Designing a minibinder for RNA 2',3'-cyclic phosphodiesterase

How can a small helical protein hold on to a surface where positive charges, hydrogen-bonding groups and greasy side chains lie close together? Each polar group it covers gives up water and needs a partner in return. That is the problem posed by this site on RNA 2',3'-cyclic phosphodiesterase from Legionella israelensis.

The target sequence: MSEQKSARYFFALWPDDKTAGRLYKAAVNAIKIADCKFIQASKLHITLIYLGAVDAKYLEQAQKIADQLHIKPFKLQISRLNQWRHAHLLWLGTENAPKELIQLFNHLKLKLKEIGYTSEKRIFIPHITVARRCHYDHTSTKIEPVEWQVKDFHLVKSTNTGQESVYESVASWPLLSR

The 70-residue starting binder: MKELAKELLKLARSGEQSLFEILQSKAEEYEANGEDPEGIELLSELINIMADGADGEQEVISILQEYAAQ

Predicted complex (target, then binder):
Amino acid sequence: MSEQKSARYFFALWPDDKTAGRLYKAAVNAIKIADCKFIQASKLHITLIYLGAVDAKYLEQAQKIADQLHIKPFKLQISRLNQWRHAHLLWLGTENAPKELIQLFNHLKLKLKEIGYTSEKRIFIPHITVARRCHYDHTSTKIEPVEWQVKDFHLVKSTNTGQESVYESVASWPLLSR
Amino acid sequence: MKELAKELLKLARSGEQSLFEILQSKAEEYEANGEDPEGIELLSELINIMADGADGEQEVISILQEYAAQ
């Protein structure tokens, strides 16, 4: 049975074009053997919470939860290339996750559990997927750091158009100095 | 890896649980039994990839299909 169109939703940190370009370039420079499938710069992101295929009522509740979060802006230094060896996936990460990022994730998770979100024993590993199908073993290594000034987070709609998914920010929330 | 992947794909095809629920349940089972540290690592990695949105979900299925076909 063919799925003609299905939408998935997730909360994410989504870099501006300049930062996304720098992340993409850092990945290409660090991944010297290029028989991997690189993720295009416009889709680079850190997922906070994956909601999946949820109805409009759930999305309304999730957005009201996000409306109430108060987390300060923070700088995120992307400084390592890592691999999930069994999944053949390369990702960029940070050596020092800012406390604000961890707080943002935990507050979203805690509040979303109140409306039925299930996320059991998930250890949050902030990561930016940059390449898939990477069957070479890559040792975790430092990269020239990319600074990402995080000032907001997004609710992203993912729509499968038959060839690849299209991401669209359908709502965003500024991080506020308090 | 092959037999774990076959089992996971069979469960996903049944439609009784979401793939995320299947992966989490299997990971808990493997952690409780303490068997197969490579299987535990794969399950942990796949759970993290499921968080990458719809692209992650499709990638998990592709990875499982590769292992099942080995």
């Amino acid at each position: 049975m063919s799925e003609q169109k299905s939408a998935r939703y997730f909360f994410a940190l989504w870099p501006d074009d300049k930062t996304a370009g720098r992340l993409y370039k850092a990945a290409v420079n660090a991944i010297k053997i290029a028989d991997c499938k690189f993720i295009q710069a416009s889709k680079l992101h850190i997922t906070l919470i994956y909601l999946g295929a949820v109805d409009a009522k759930y999305l309304e509740q999730a957005q009201k939860i996000a409306d109430q979060l108060h987390i300060k802006p923070f700088k995120l230094q992307i400084s390592r290339l890592n691999q999930w060896r069994h999944a053949h996936l390369l990702w960029l990460g940070t050596e020092n996750a800012p406390k604000e990022l961890i707080q943002l994730f935990n507050h979203l998770k805690l509040k979303l559990k109140e409306i039925g979100y299930t996320s059991e024993k998930r250890i949050f590993i902030p990561h930016i997927t940059v390449a898939r199908r990477c069957h070479y073993d890559h040792t975790s290594t430092k990269i020239e750091p990319v600074e990402w000034q995080v000032k907001d987070f997004h609710l992203v709609k993912s729509t499968n158009t038959g060839q690849e998914s299209v991401y669209e920010s359908v709502a965003s929330w500024p991080l506020l100095s308090r | 890896m092959k037999e774990l992947a076959k089992e996971l794909l069979k469960l996903a095809r049944s439609g009784e649980q979401s793939l995320f629920e299947i992966l989490q349940s299997k990971a808990e089972e493997y952690e409780a039994n303490g068997e197969d540290p490579e299987g535990i690592e794969l399950l942990s990695e796949l759970i993290n990839i499921m968080a990458d949105g719809a692209d992650g979900e499709q990638e998990v299925i592709s990875i499982l299909q590769e292992y099942a076909a080995q």

All structures and binding effects here are computed, and none is measured. Each variant is built on the baseline, the best design so far, and compared with it. Replacements are always in the binder, and since they come in pairs, their separate effects are uncertain.

Q: What do Glu28Leu and Asp52Arg do to the starting design?

A: Predicted binding is much weaker. The binder's loop residue Asp52 hydrogen-bonds to target His127 and Thr129. Arginine loses those bonds, although it rests on Thr129 and its backbone bonds to target Tyr167. Position 28 gives up only a glancing touch on target Lys121, so the likelier cause is a long cation in an already basic site. The baseline stays.

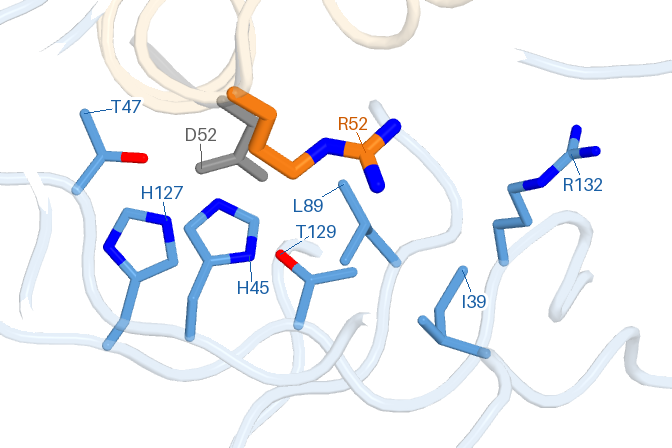
Asp52Arg near target His127, Thr129 and Arg132, with the old side chain gray, the new one orange and target residues blue. Here and below, any dashes link polar atoms that lie close in one sampled model; the discussion ignores those that don't recur across predictions.

Q: How do Met1Asn and Tyr67Asn fare?

A: They are expected to hurt and are dropped. From opposite ends of the binder, Met1 lies against target His86 and Tyr67 hydrogen-bonds to its backbone. Asn1 only grazes it and Asn67 finds no lasting partner, probably for lack of reach.

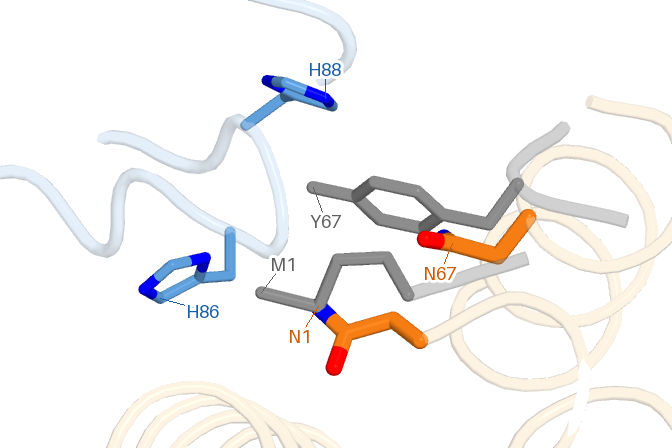
Tyr67Asn and Met1Asn with target His86 and His88.

Q: What follows from Glu28Gln with Asp52Thr?

A: The variant is less likely to bind, by the model, so the baseline stands. Gln28 leaves target Lys121. Thr52 makes a backbone bond to target Tyr167 but loses the bonds to target His127 and Thr129, suggesting that a small polar group cannot stand in for the carboxylate.

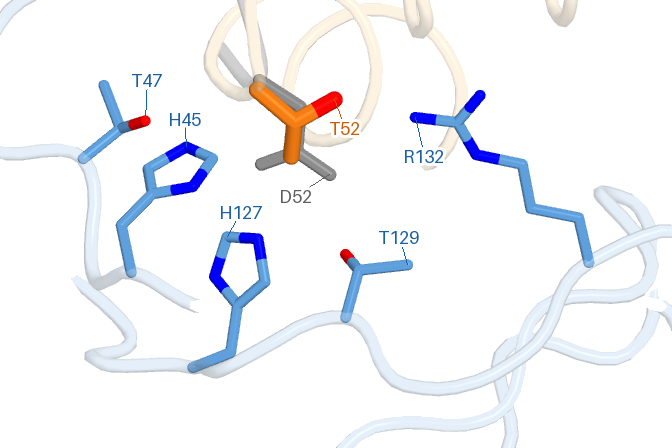
Asp52Thr among target His45, His127, Thr129 and Arg132.

Q: And Ile63Ala with Glu66Leu, in the fourth helix?

A: This pair is predicted to weaken binding and is set aside. Alanine still meets target Ala87, as isoleucine does, but with less nonpolar surface to offer. Leucine cannot make Glu66's hydrogen bond to target His135. Either change could outweigh the bonds gained elsewhere.

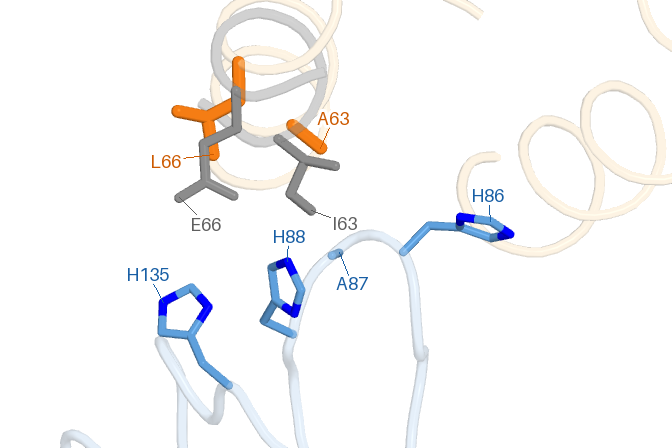
Ile63Ala and Glu66Leu near target Ala87 and His135.

Q: What is the effect of Glu28His and Ile63Gln?

A: Predicted binding is weaker, and neither is kept. His28 brushes target Lys121 much as glutamate does. Gln63 stays against target Ala87 and adds a bond to its backbone. However, binder Glu45 loses its bond to the target Arg85 backbone, and binder Asp52 its bond to target His127, so the local gain may come at their expense.

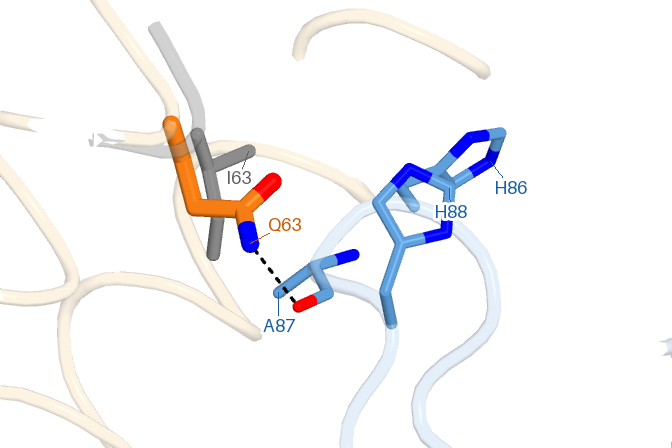
Ile63Gln beside target His86, Ala87 and His88.

Q: How does the binder respond to Glu45Asp and Asp55Met?

A: The pair is expected to hurt, leaving the baseline unchanged. Glu45, in the third helix, hydrogen-bonds to the backbone of target Arg85, His86 and Ala87; the shorter aspartate misses Ala87. Met55 trades a salt bridge to target Lys43 and bonds to target Ser165 and Tyr167 for contact with target Ile39, apparently a poor exchange.

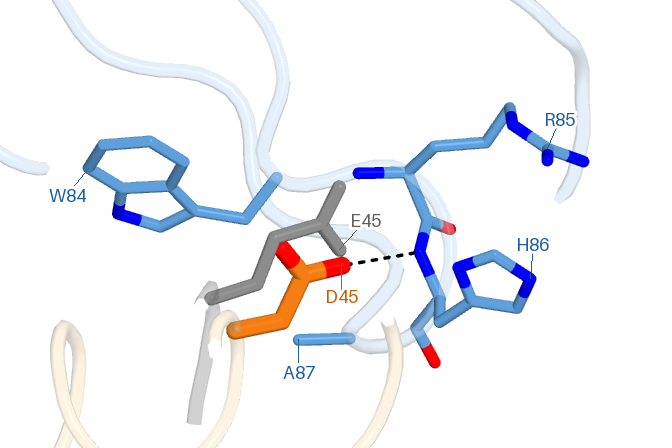
Glu45Asp beside target Trp84, Arg85, His86 and Ala87.

Q: What about Asn48Leu with Ile63Pro?

A: They are predicted to weaken binding and are discarded. The contacts do not explain this: Leu48 keeps target Trp84 and adds Ile125, while Pro63 still meets target Ala87. Proline lacks a backbone NH and may disturb the fourth helix, masking any benefit from leucine.

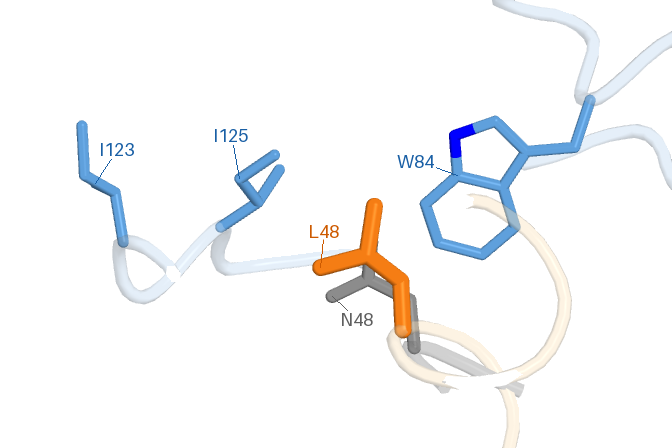
Asn48Leu near target Trp84, Ile123 and Ile125.

Q: What comes of Glu38Asp and Asn48Tyr?

A: Predicted binding is stronger, and this variant becomes the baseline. Asn48 lies only against target Trp84. Tyrosine also covers target Arg122 and Ile125 and hydrogen-bonds to the target Ile123 backbone, so a broad ring with a polar tip seems well suited here. Asp38 keeps its contact with target His86 and adds a hydrogen bond, and may share the credit.

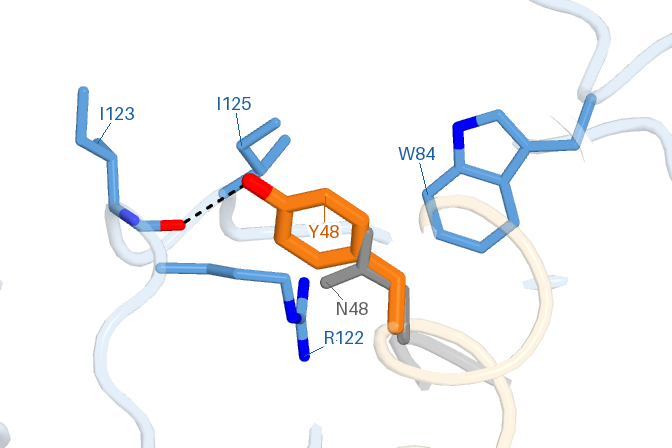
Asn48Tyr among target Trp84, Arg122, Ile123 and Ile125.

Q: On this baseline, what do Asp52Arg and Glu57Asp do?

A: The variant is far less likely to bind, by the model, and is dropped. Asp57 preserves glutamate's links to target Arg8 and Tyr50. Arg52 abandons target Thr129 for Phe105, Glu120 and Phe124, and binder Asp55 loses its salt bridge to target Lys43. Arginine, apparently shifting the binder, is again the main suspect.

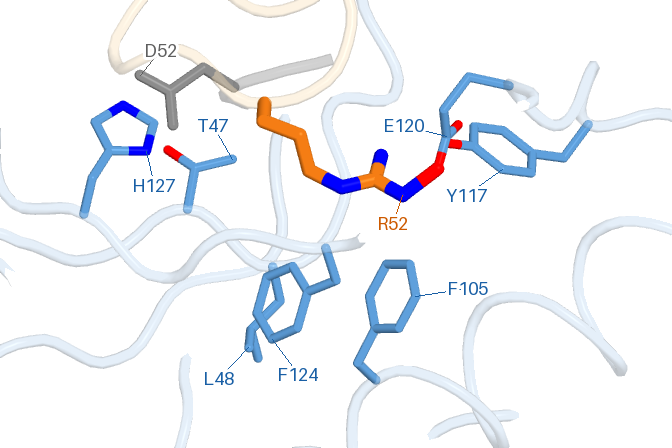
Asp52Arg with target Phe105, Glu120 and Phe124, the old binder laid onto the new pose.

Q: How do Ile49His and Glu66Lys compare with the baseline?

A: They are expected to hurt, so both are left behind. Ile49 sits against target Trp84 and Leu89. The more polar histidine keeps Leu89 but exchanges Trp84 for target Arg132, probably fitting this greasy patch less well. Lys66, like leucine earlier, loses the bond to target His135.

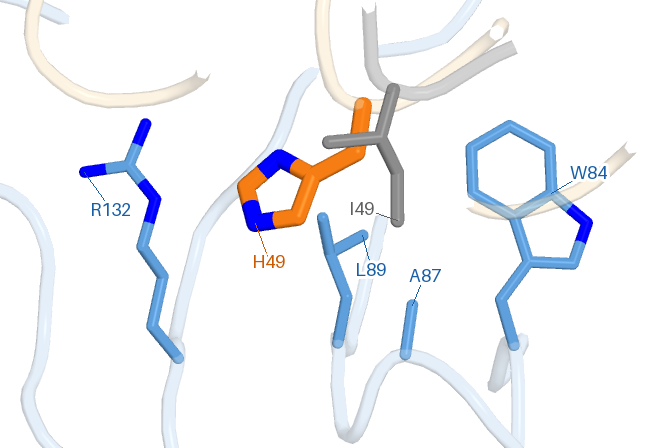
Ile49His among target Trp84, Leu89 and Arg132.

Q: What happens with Glu45Ile and Glu59Lys?

A: Predicted binding is far weaker, and the baseline stays. No reliable bound arrangement emerges, so the new contacts are unknown. Isoleucine cannot supply Glu45's bonds to the target backbone, and lysine puts a positive charge where Glu59 pairs with target Arg132. Either could be responsible.

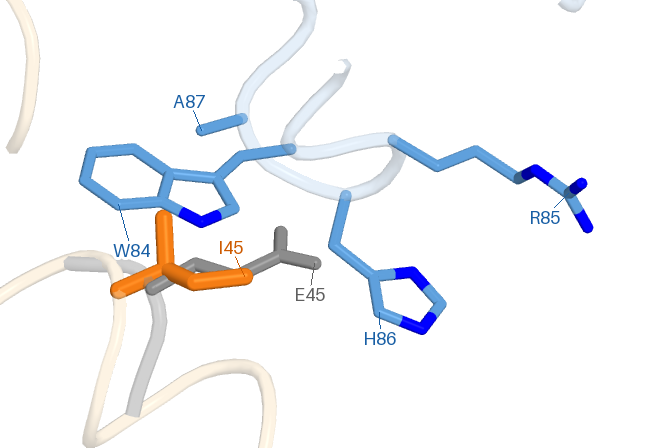
Glu45Ile with target Trp84, Arg85, His86 and Ala87.

Q: And if Glu45Asp is paired with Ile47Lys?

A: This is predicted to weaken binding and is not kept. Asp45 again misses the target Ala87 backbone, which suggests that glutamate's length matters. Ile47 rests against target Arg122, whereas lysine makes only faint contact, perhaps because like charges repel.

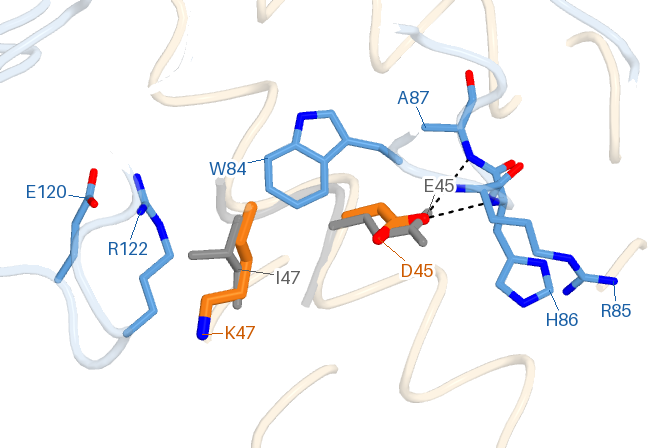
Glu45Asp and Ile47Lys near target Trp84, His86, Ala87 and Arg122.

Q: How do Ile47Leu and Tyr48Thr turn out?

A: Binding is less likely, by the model, so Ile47 and Tyr48 remain. Leu47 scarcely meets target Arg122, hinting that shape matters as well as charge. Thr48 touches target Trp84 and His127 and hydrogen-bonds to Arg122, but loses tyrosine's contacts with target Ile123 and Ile125, plausibly because it is too small.

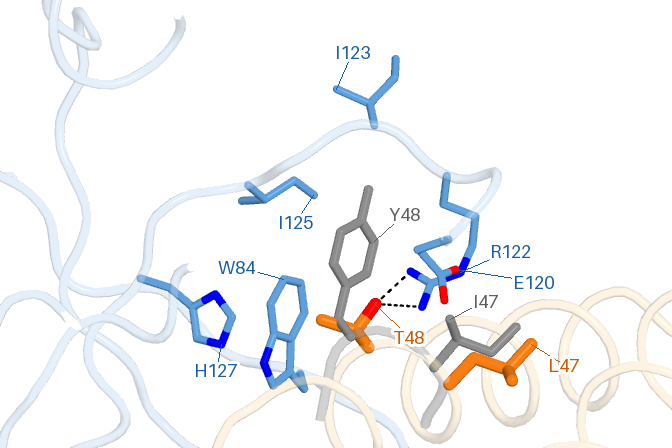
Tyr48Thr and Ile47Leu near target Trp84, Arg122, Ile123 and Ile125.

Q: What do Ile49Val and Gln58Asp bring?

A: They are expected to help, and both enter the baseline. Valine keeps isoleucine's contacts with target Trp84 and Leu89. Gln58, in the fourth helix, has no steady partner, while aspartate forms salt bridges with target Lys5 and Arg8. That charge pairing is the likelier source of the gain, though it is not tested alone.

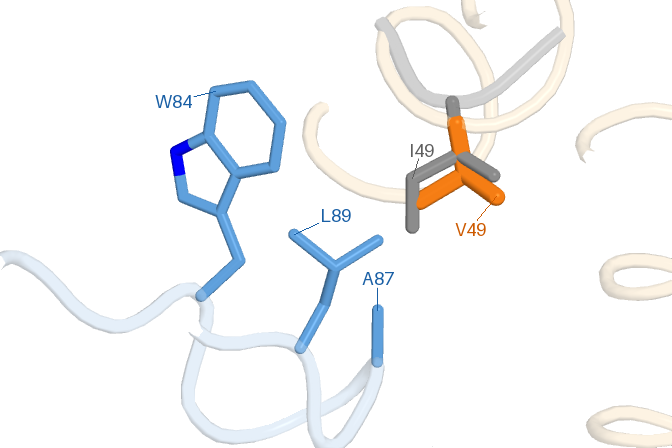
Ile49Val beside target Trp84, Ala87 and Leu89.

Q: What is the result of Gly53Asp and Ala54Gln?

A: Predicted binding is about the same, and the baseline is retained. Asp53 gives up glycine's backbone bond to target Thr47 but pairs with target Arg132 and bonds to Tyr167. Gln54 stays on target Arg8 and adds bonds to Ser6, Ser158 and Asn160. Binder Asp55 loses its bonds to target Tyr167, so gains and losses may cancel.

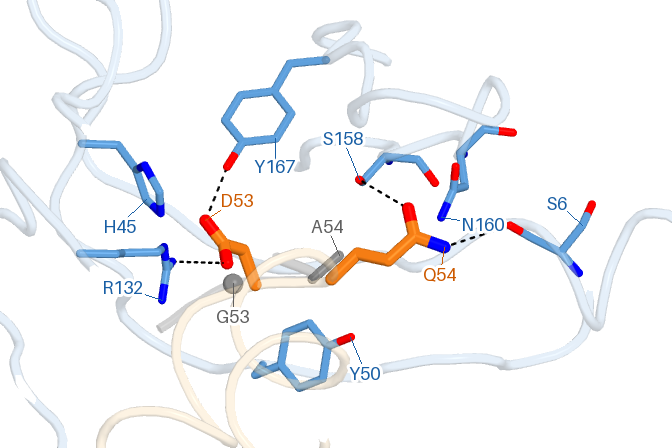
Ala54Gln and Gly53Asp near target Ser6, Arg132, Ser158, Asn160 and Tyr167.

Q: What do Val49Tyr and Asp55Trp do?

A: They are predicted to weaken binding greatly and are dropped. The binder settles in a different orientation, where both rings only skim the target. Position 49 leaves target Trp84 and Leu89, and position 55 loses target Lys43, Ser165 and Tyr167. Added bulk, lost charge or both may be to blame.

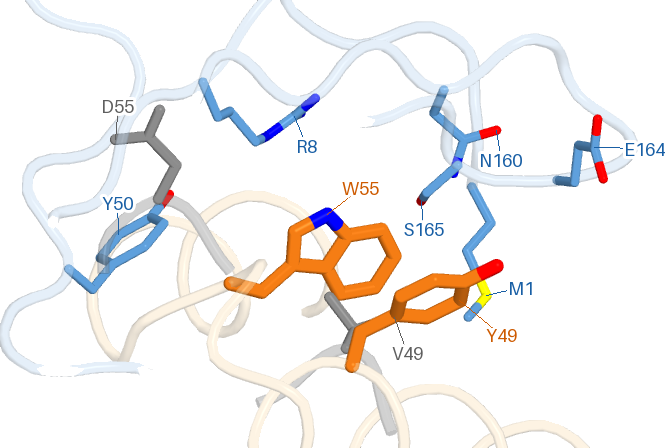
Asp55Trp and Val49Tyr with target Arg8, Tyr50, Glu164 and Ser165, the old binder laid onto the new pose.

The best design overall carries Glu38Asp, Asn48Tyr, Ile49Val and Gln58Asp. Its predicted binding is much stronger than that of the start, and its interface is modelled with confidence.

The final sequence: MKELAKELLKLARSGEQSLFEILQSKAEEYEANGEDPDGIELLSELIYVMADGADGEDEVISILQEYAAQ

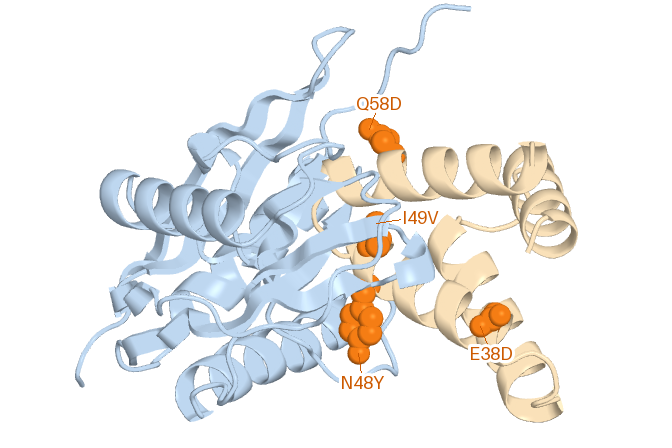
The final complex, target pale blue and binder pale orange, with side chains that differ from the start as orange spheres.

The predictions favor a binder that offers this target well-placed acids around a compact nonpolar patch. Binder Glu45 has the length to reach the target backbone from Arg85 to Ala87. Binder Asp52 serves target His127 and Thr129, Asp55 serves target Lys43, Ser165 and Tyr167, and the acids at 57 to 59 meet target Lys5, Arg8 and Arg133. The patch favors isoleucine at 47 against target Arg122, tyrosine at 48 across target Trp84 and Ile125, and valine or isoleucine at 49 against target Trp84 and Leu89. At the edge, binder Met1, Glu66 and Tyr67 appear worth keeping for target His86 and His135.

The predictions argue against positive charges at binder positions 47, 52 and 59, shortening Glu45, rings at 49, nonpolar residues at 55 and proline in the fourth helix. Extra contacts seem to offer little when they displace existing ones.